User: Here is the target, a DUF1540 domain-containing protein from Eubacteriales: MSTIQEEFFSGFCRTANETRTVACEYACGTDGSVELTEFGCDFEKCVNSSACLILAQAREHEKQG

And here is the starting antibody Fv: VH: EVQLVESGGGLVQPGGSLKLSCAASGFTISDRYAHWVRQASGKGLEWVGRIYPKRYDYATAYAASMRGRLTISRDDSKNTAFLQMNSLKSDDTAMYYCVIERAFIFYQWGQGTLVTVSS VL: DIVMTQSPLSLSVTPGEPASISCRSSQSLVASKGVSLVEWYLQKPGQSPQPLIYLASNRLSGVPDRFSGSGSGTDFTLKIIRVEAEDAGTYYCMQRINEPYTFGQGTRLEIK

Computed backbone of the complex, before any changes:
């Protein structure tokens, strides 16, 4: 049904105070949909998530397909 | 509280079968990868196999040494994964761990269930 | 199968001293963007393994900063700046680039 796409994005992480790379999983549907299904950061409920440069890249990739 | 509990281990004769269960509580496994990892007494860790969530049609993969003798399954309505083992051999004696992936990490491990294969 | 080789297989360290554990893979573990797919786990006596580091150098939340991972390609190192009694156990590296996922044979760390 869906296929797996794996991507990696890097940026400065304020929570870790360092540049990090995050693995991301996308489920790719036969209808052309691309949905972020896993954001590979172990910081649960990160206080900086609204300004996370890495997450922003992951969401932008979702839009571009 | 978050828990992952394996059960179903025990003593079995060579050629026998066992079905292991891995029950999660305090979190939901339905959208996560589930793995089985084993460890013989005094030895290292060996990945056994995994099952994908529903979005990937519950696809399974197994270590080559285990192929044909194992079936990994899940029942998401019971928040539980399973490992069916058949044609057991003495070198299958090990502690069997259930592992639930989070953030691409083998994050949540159960306590393990011991399988002993002996005549 | 990718073989992961650890050295040393056993260490005995005085509290407060550093420890260093090497892990070498039989194949490159580099994915896209130059990321190495290596994780480090600690199994304390009588316990299940617990993750310490992923993507070769990312420390998990709650792991003390005395732990660090480094390396790229085929050679990786876990370091502990000042070993504490609670660090005793067996350390495993694991590659995550190809199934079957494979572990190193383990390094037992004892505290003198």

How does it sit?

Reply: All structures and binding outcomes here are predicted, not measured. Numbering is sequential along each chain.

The Fv covers several target strands and an acidic loop. Heavy-chain Tyr33, Arg55, Tyr56 and Phe104 surround target Glu25, while heavy-chain Ala103 hydrogen-bonds to target Glu38 through its backbone. Light-chain CDR-L1 gathers around target Phe8, and CDR-L2 lies along target Arg20, Thr21 and Asp42. This design is the first reference, and each variant is compared with the best so far.

User: What happens with heavy-chain p.Arg102Lys plus light-chain p.Asn98Gly?

Reply: Predicted binding is unchanged. In CDR-H3, the arginine only grazes target Glu38, Asp42 and Glu44, whereas lysine forms a salt bridge with Glu44. Light-chain position 98 makes no lasting contact either way. Neither change is kept.

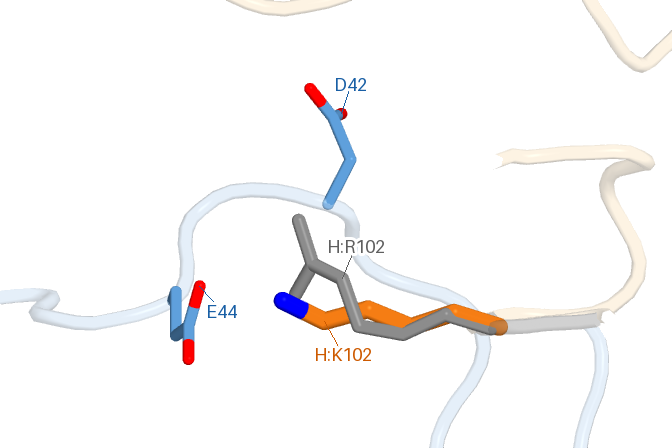
Heavy-chain p.Arg102Lys near target Asp42 and Glu44, with the old side chain gray, the new one orange and target residues blue. In every panel, a dashed line is a polar contact in that particular model; the text follows the consensus of the predictions, so the two can differ.

User: And heavy-chain p.Arg102Thr with light-chain p.Val35Phe?

Reply: This ranks far worse, and no reliable bound arrangement emerges. Light-chain Val35 normally rests against target Phe8 and Thr21, where a ring may not fit. Threonine also removes a positive charge near the acidic loop, so either change could be responsible.

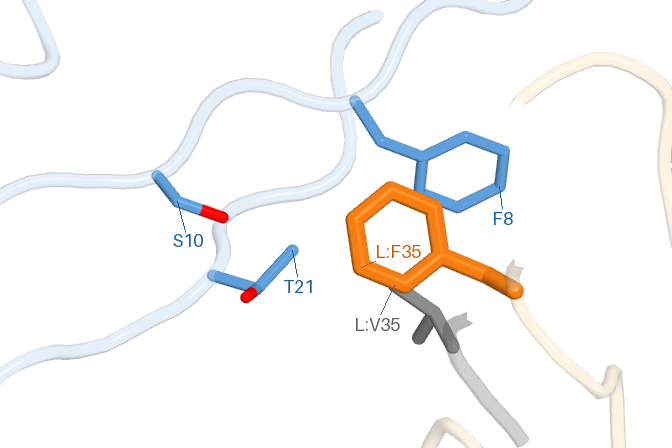
Light-chain p.Val35Phe with target Phe8, Ser10 and Thr21.

User: What about heavy-chain p.Tyr56Asp, in CDR-H2?

Reply: The calculation disfavors it. Tyrosine lies against target Ser2, Ile4, Glu25 and Ala27 and hydrogen-bonds to Glu25. Aspartate gives that up and sets a negative charge beside Glu25, probably repelling it. Heavy-chain Tyr33, Tyr52 and Arg55 lose packing too.

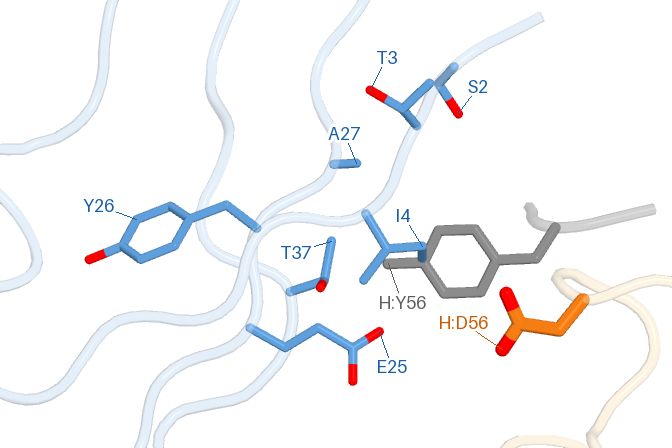
Heavy-chain p.Tyr56Asp with target Ser2, Ile4, Glu25 and Ala27.

User: Heavy-chain p.Ala103Gly?

Reply: It ranks about level, so alanine stays. Packing against target Gly40 and Cys41 disappears, but the backbone hydrogen bond to target Glu38 survives. The methyl group seems to matter little.

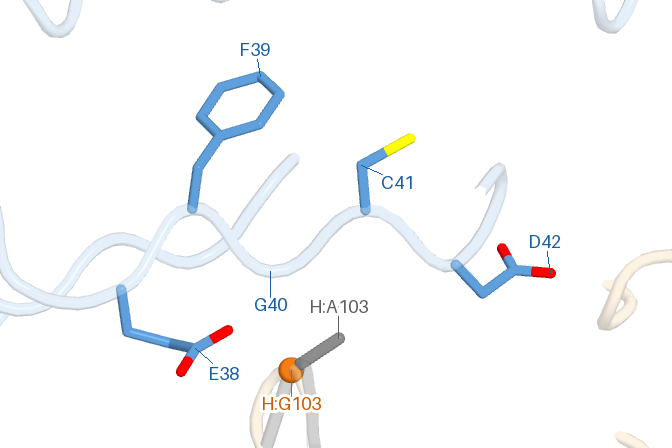
Heavy-chain p.Ala103Gly with target Glu38, Gly40 and Cys41.

User: How does light-chain p.Asn58Asp fare?

Reply: Predicted binding is unchanged, and asparagine stays. Aspartate still touches target Arg20 but loses the hydrogen bond to the target Thr21 backbone. Despite the opposite charges, no salt bridge forms with Arg20.

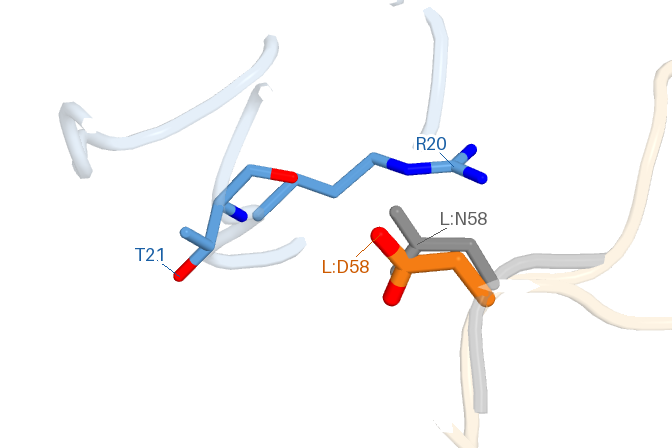
Light-chain p.Asn58Asp with target Arg20 and Thr21.

User: Heavy-chain p.Tyr56Lys together with light-chain p.Tyr54Asn?

Reply: The pair ranks about the same and is not kept. Lysine covers less surface than tyrosine but still touches target Ile4 and forms a salt bridge with target Glu25. The light-chain framework change loses hydrogen bonds to target Arg20 and Asp42. Salt bridges elsewhere, including heavy-chain Arg102 to target Glu44, may offset the losses.

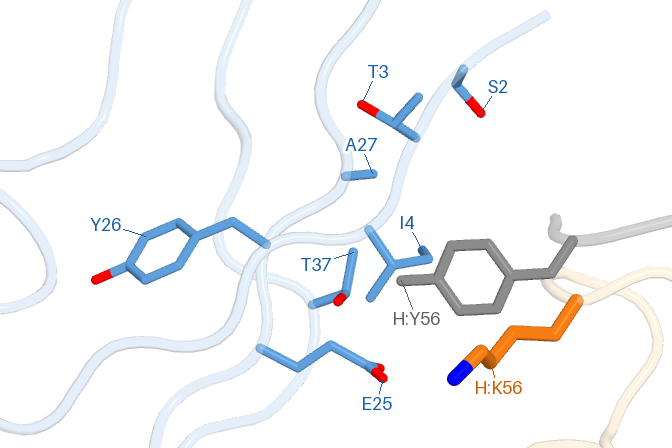
Heavy-chain p.Tyr56Lys with target Ser2, Ile4, Glu25 and Ala27.

User: What does heavy-chain p.Arg102Lys do alone?

Reply: The calculation has no clear preference, so arginine stays. Lysine again pairs with target Glu44, but light-chain Tyr54 loses its hydrogen bond to the target Asp42 backbone, perhaps cancelling the gain.

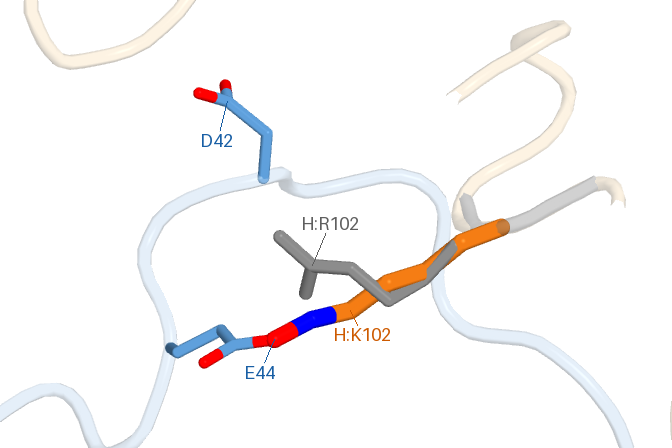
Heavy-chain p.Arg102Lys with target Asp42 and Glu44.

User: And light-chain p.Ser32Lys with p.Leu60Arg?

Reply: Predicted binding is improved, making this the reference. Serine only brushes target Phe8; lysine lies against it, hydrogen-bonds to the target Glu6 backbone and forms a salt bridge with target Glu7. Arginine keeps leucine's contact with target Asp42 and adds a salt bridge. Both suit an acidic surface, though this variant cannot divide the credit.

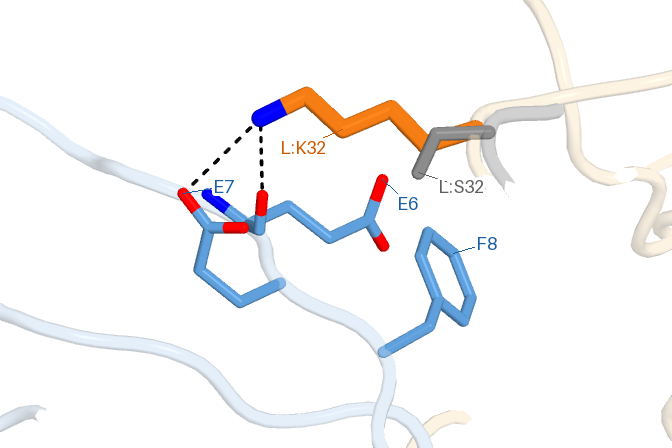
Light-chain p.Ser32Lys with target Glu6, Glu7 and Phe8.

User: Heavy-chain p.Tyr107Phe?

Reply: It ranks about the same and is not kept. Either ring in CDR-H3 only skims target Glu44, so the hydroxyl apparently has little to do.

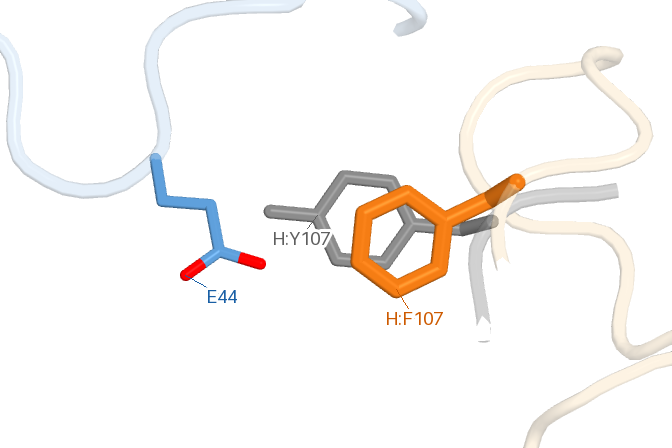
Heavy-chain p.Tyr107Phe with target Glu44.

User: What about light-chain p.Asn58Gln?

Reply: The calculation favors it, and it joins the reference. Glutamine retains the contact with target Arg20 and the hydrogen bond to the target Thr21 backbone. It also packs against Thr21, as light-chain Leu55 now does. The longer amide probably fits this strand more closely.

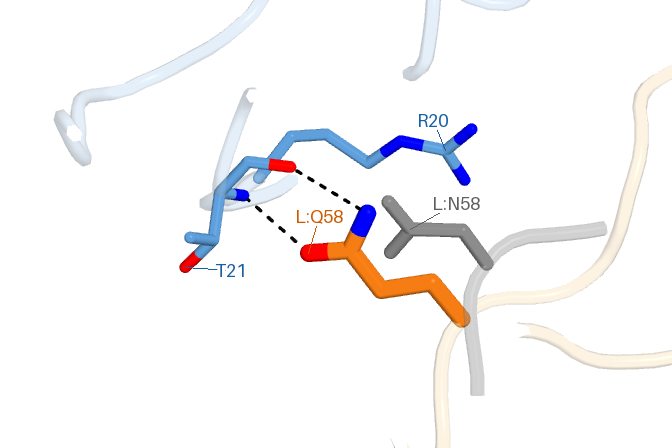
Light-chain p.Asn58Gln with target Arg20 and Thr21.

User: Heavy-chain p.Arg102Ser plus light-chain p.Leu37Phe?

Reply: Predicted binding is reduced. In the current reference, heavy-chain Arg102 bonds to the target Cys41 backbone and pairs with target Glu44; serine does neither. Phenylalanine touches target Phe8, as leucine does. The missing charge is a plausible cause, but the added bulk could contribute.

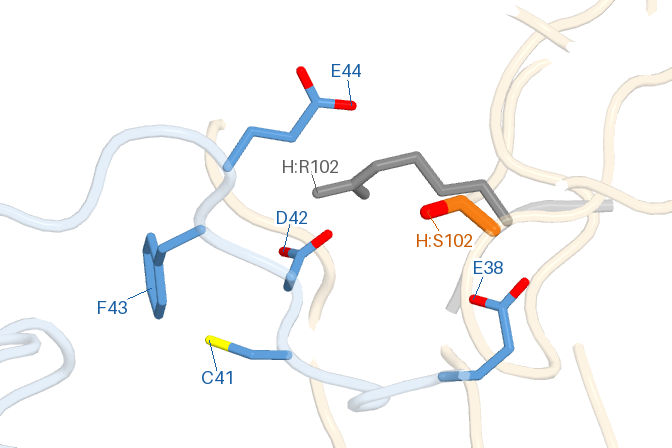
Heavy-chain p.Arg102Ser with target Glu38, Cys41 and Glu44.

User: And heavy-chain p.Arg102Lys on this reference?

Reply: Here it ranks better and is carried forward. Lysine keeps the salt bridge with target Glu44 but drops the bond to target Cys41, while heavy-chain Phe104 trades target Ala23 for Ile4. These contacts do not clearly explain the gain. Since the same change was neutral earlier, its value seems to depend on the surrounding design.

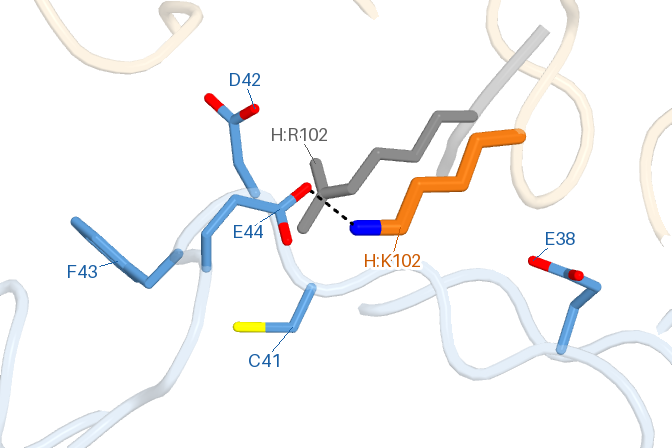
Heavy-chain p.Arg102Lys with target Glu38, Cys41 and Glu44.

User: What does the reversion light-chain p.Arg60Leu do?

Reply: It ranks worse. Leucine touches target Asp42 but cannot form arginine's salt bridge, and CDR-H3 contacts shift as well. This isolates a benefit from arginine, most likely its charge.

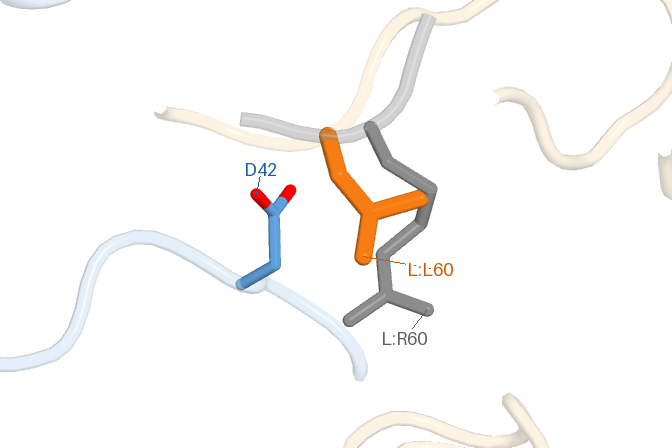
Light-chain p.Arg60Leu with target Asp42.

User: Light-chain p.Leu55Ser?

Reply: Predicted binding is reduced. Leucine rests against target Thr21, whereas serine makes no lasting contact. The small polar side chain probably leaves that patch uncovered.

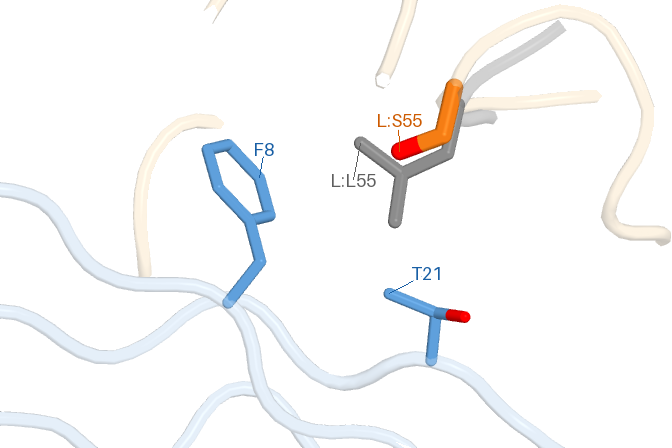
Light-chain p.Leu55Ser with target Phe8 and Thr21.

User: How does heavy-chain p.Tyr107Phe compare now?

Reply: The ranking holds steady, so tyrosine stays. It now hydrogen-bonds to target Glu44, while phenylalanine simply leans on that residue. The bond appears dispensable.

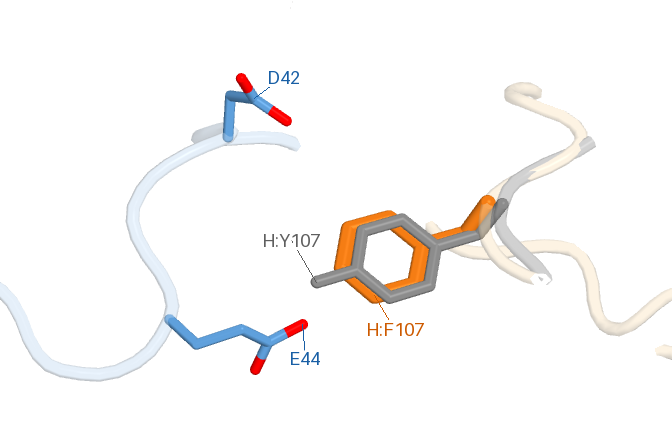
Heavy-chain p.Tyr107Phe with target Asp42 and Glu44.

User: Heavy-chain p.Ile105Val?

Reply: Predicted binding is unchanged, and isoleucine stays. It hardly reaches target Gly40 and valine makes no lasting contact, so there seems little to lose.

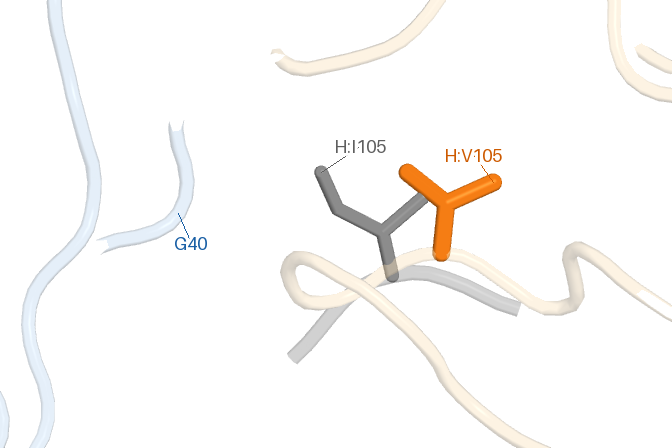
Heavy-chain p.Ile105Val with target Gly40.

User: Light-chain p.Gln58Asp with p.Ser61Asp?

Reply: The calculation disfavors the pair. Light-chain Asp58 keeps the hydrogen bond to target Thr21 but loses glutamine's packing there. Light-chain Asp61 keeps the backbone bond to target Asp42 and touches target Phe43, but brings negative charge toward the acidic loop. Either the lost packing or the charge could be the cost.

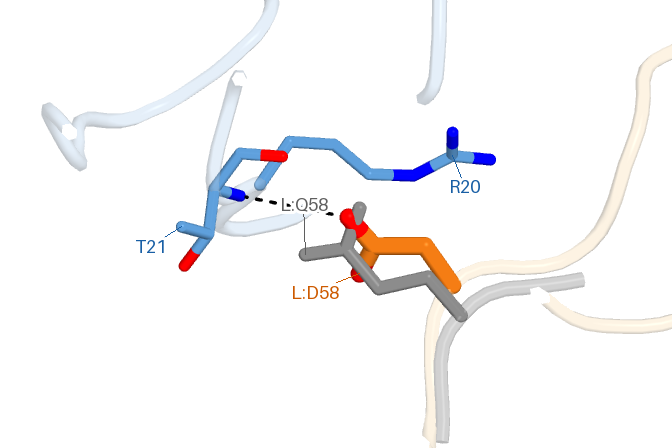
Light-chain p.Gln58Asp with target Arg20 and Thr21.

User: And heavy-chain p.Glu101Ser, in CDR-H3?

Reply: It ranks better and becomes the reference. Glutamate makes no lasting target contact, and serine only grazes target Glu38. Heavy-chain Ala103 regains its backbone bond to Glu38, and light-chain Lys32 and Lys33 add packing on target Glu7 and Phe8, respectively. Removing a negative charge near an acidic surface may help indirectly.

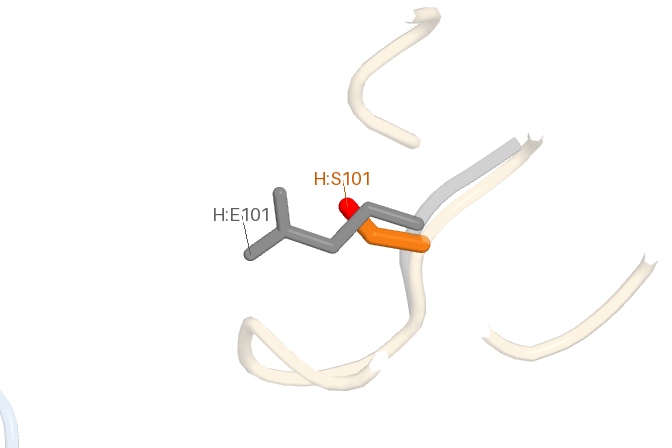
Heavy-chain p.Glu101Ser, with no target residue near enough to be drawn.

User: Which design is best overall?

Reply: That one, which ranks far better than the start and has a confidently predicted interface. It carries heavy-chain p.Glu101Ser and p.Arg102Lys, with light-chain p.Ser32Lys, p.Asn58Gln and p.Leu60Arg.

Its sequence is: VH: EVQLVESGGGLVQPGGSLKLSCAASGFTISDRYAHWVRQASGKGLEWVGRIYPKRYDYATAYAASMRGRLTISRDDSKNTAFLQMNSLKSDDTAMYYCVISKAFIFYQWGQGTLVTVSS VL: DIVMTQSPLSLSVTPGEPASISCRSSQSLVAKKGVSLVEWYLQKPGQSPQPLIYLASQRRSGVPDRFSGSGSGTDFTLKIIRVEAEDAGTYYCMQRINEPYTFGQGTRLEIK

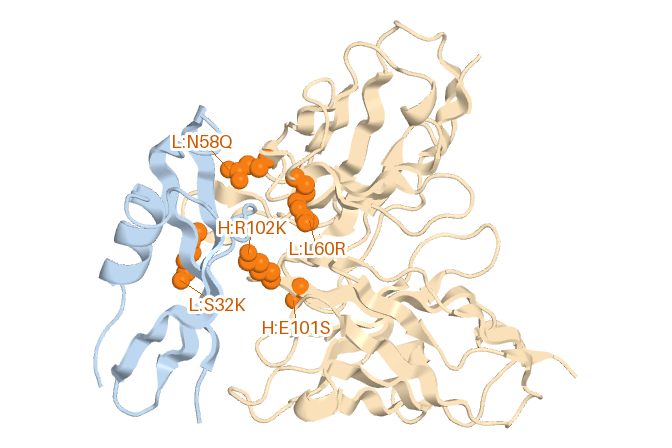
The whole final complex, with the target pale blue, the binder pale orange and side chains that differ from the start as orange spheres.

User: What does this target want from a binder?

Reply: The predictions favor positive side chains facing its acidic residues: light-chain Arg60 at target Asp42, heavy-chain Lys102 at target Glu44 and, though never tested alone, light-chain Lys32 at target Glu7. In the final model, heavy-chain Arg32 also pairs with target Glu38 and Glu44, and light-chain Arg96 with target Glu6.

They also favor close packing between the charges. Light-chain Leu55 and Gln58 supply a hydrophobic side chain and a long amide at target Thr21. Target Phe8 sits against CDR-L1, including light-chain Val35 and Leu37. Heavy-chain Tyr33, Arg55, Tyr56 and Phe104 hold target Glu25 with rings, hydrogen bonds and a salt bridge. Heavy-chain positions 103, 105 and 107 tolerate conservative trimming.

The calculation disfavors acidic residues at heavy-chain positions 56 and 101, serine at light-chain 55 and leucine at light-chain 60. Variants pairing a small neutral residue at heavy-chain 102 with phenylalanine at light-chain 35 or 37 also rank worse, so both kinds of change call for caution.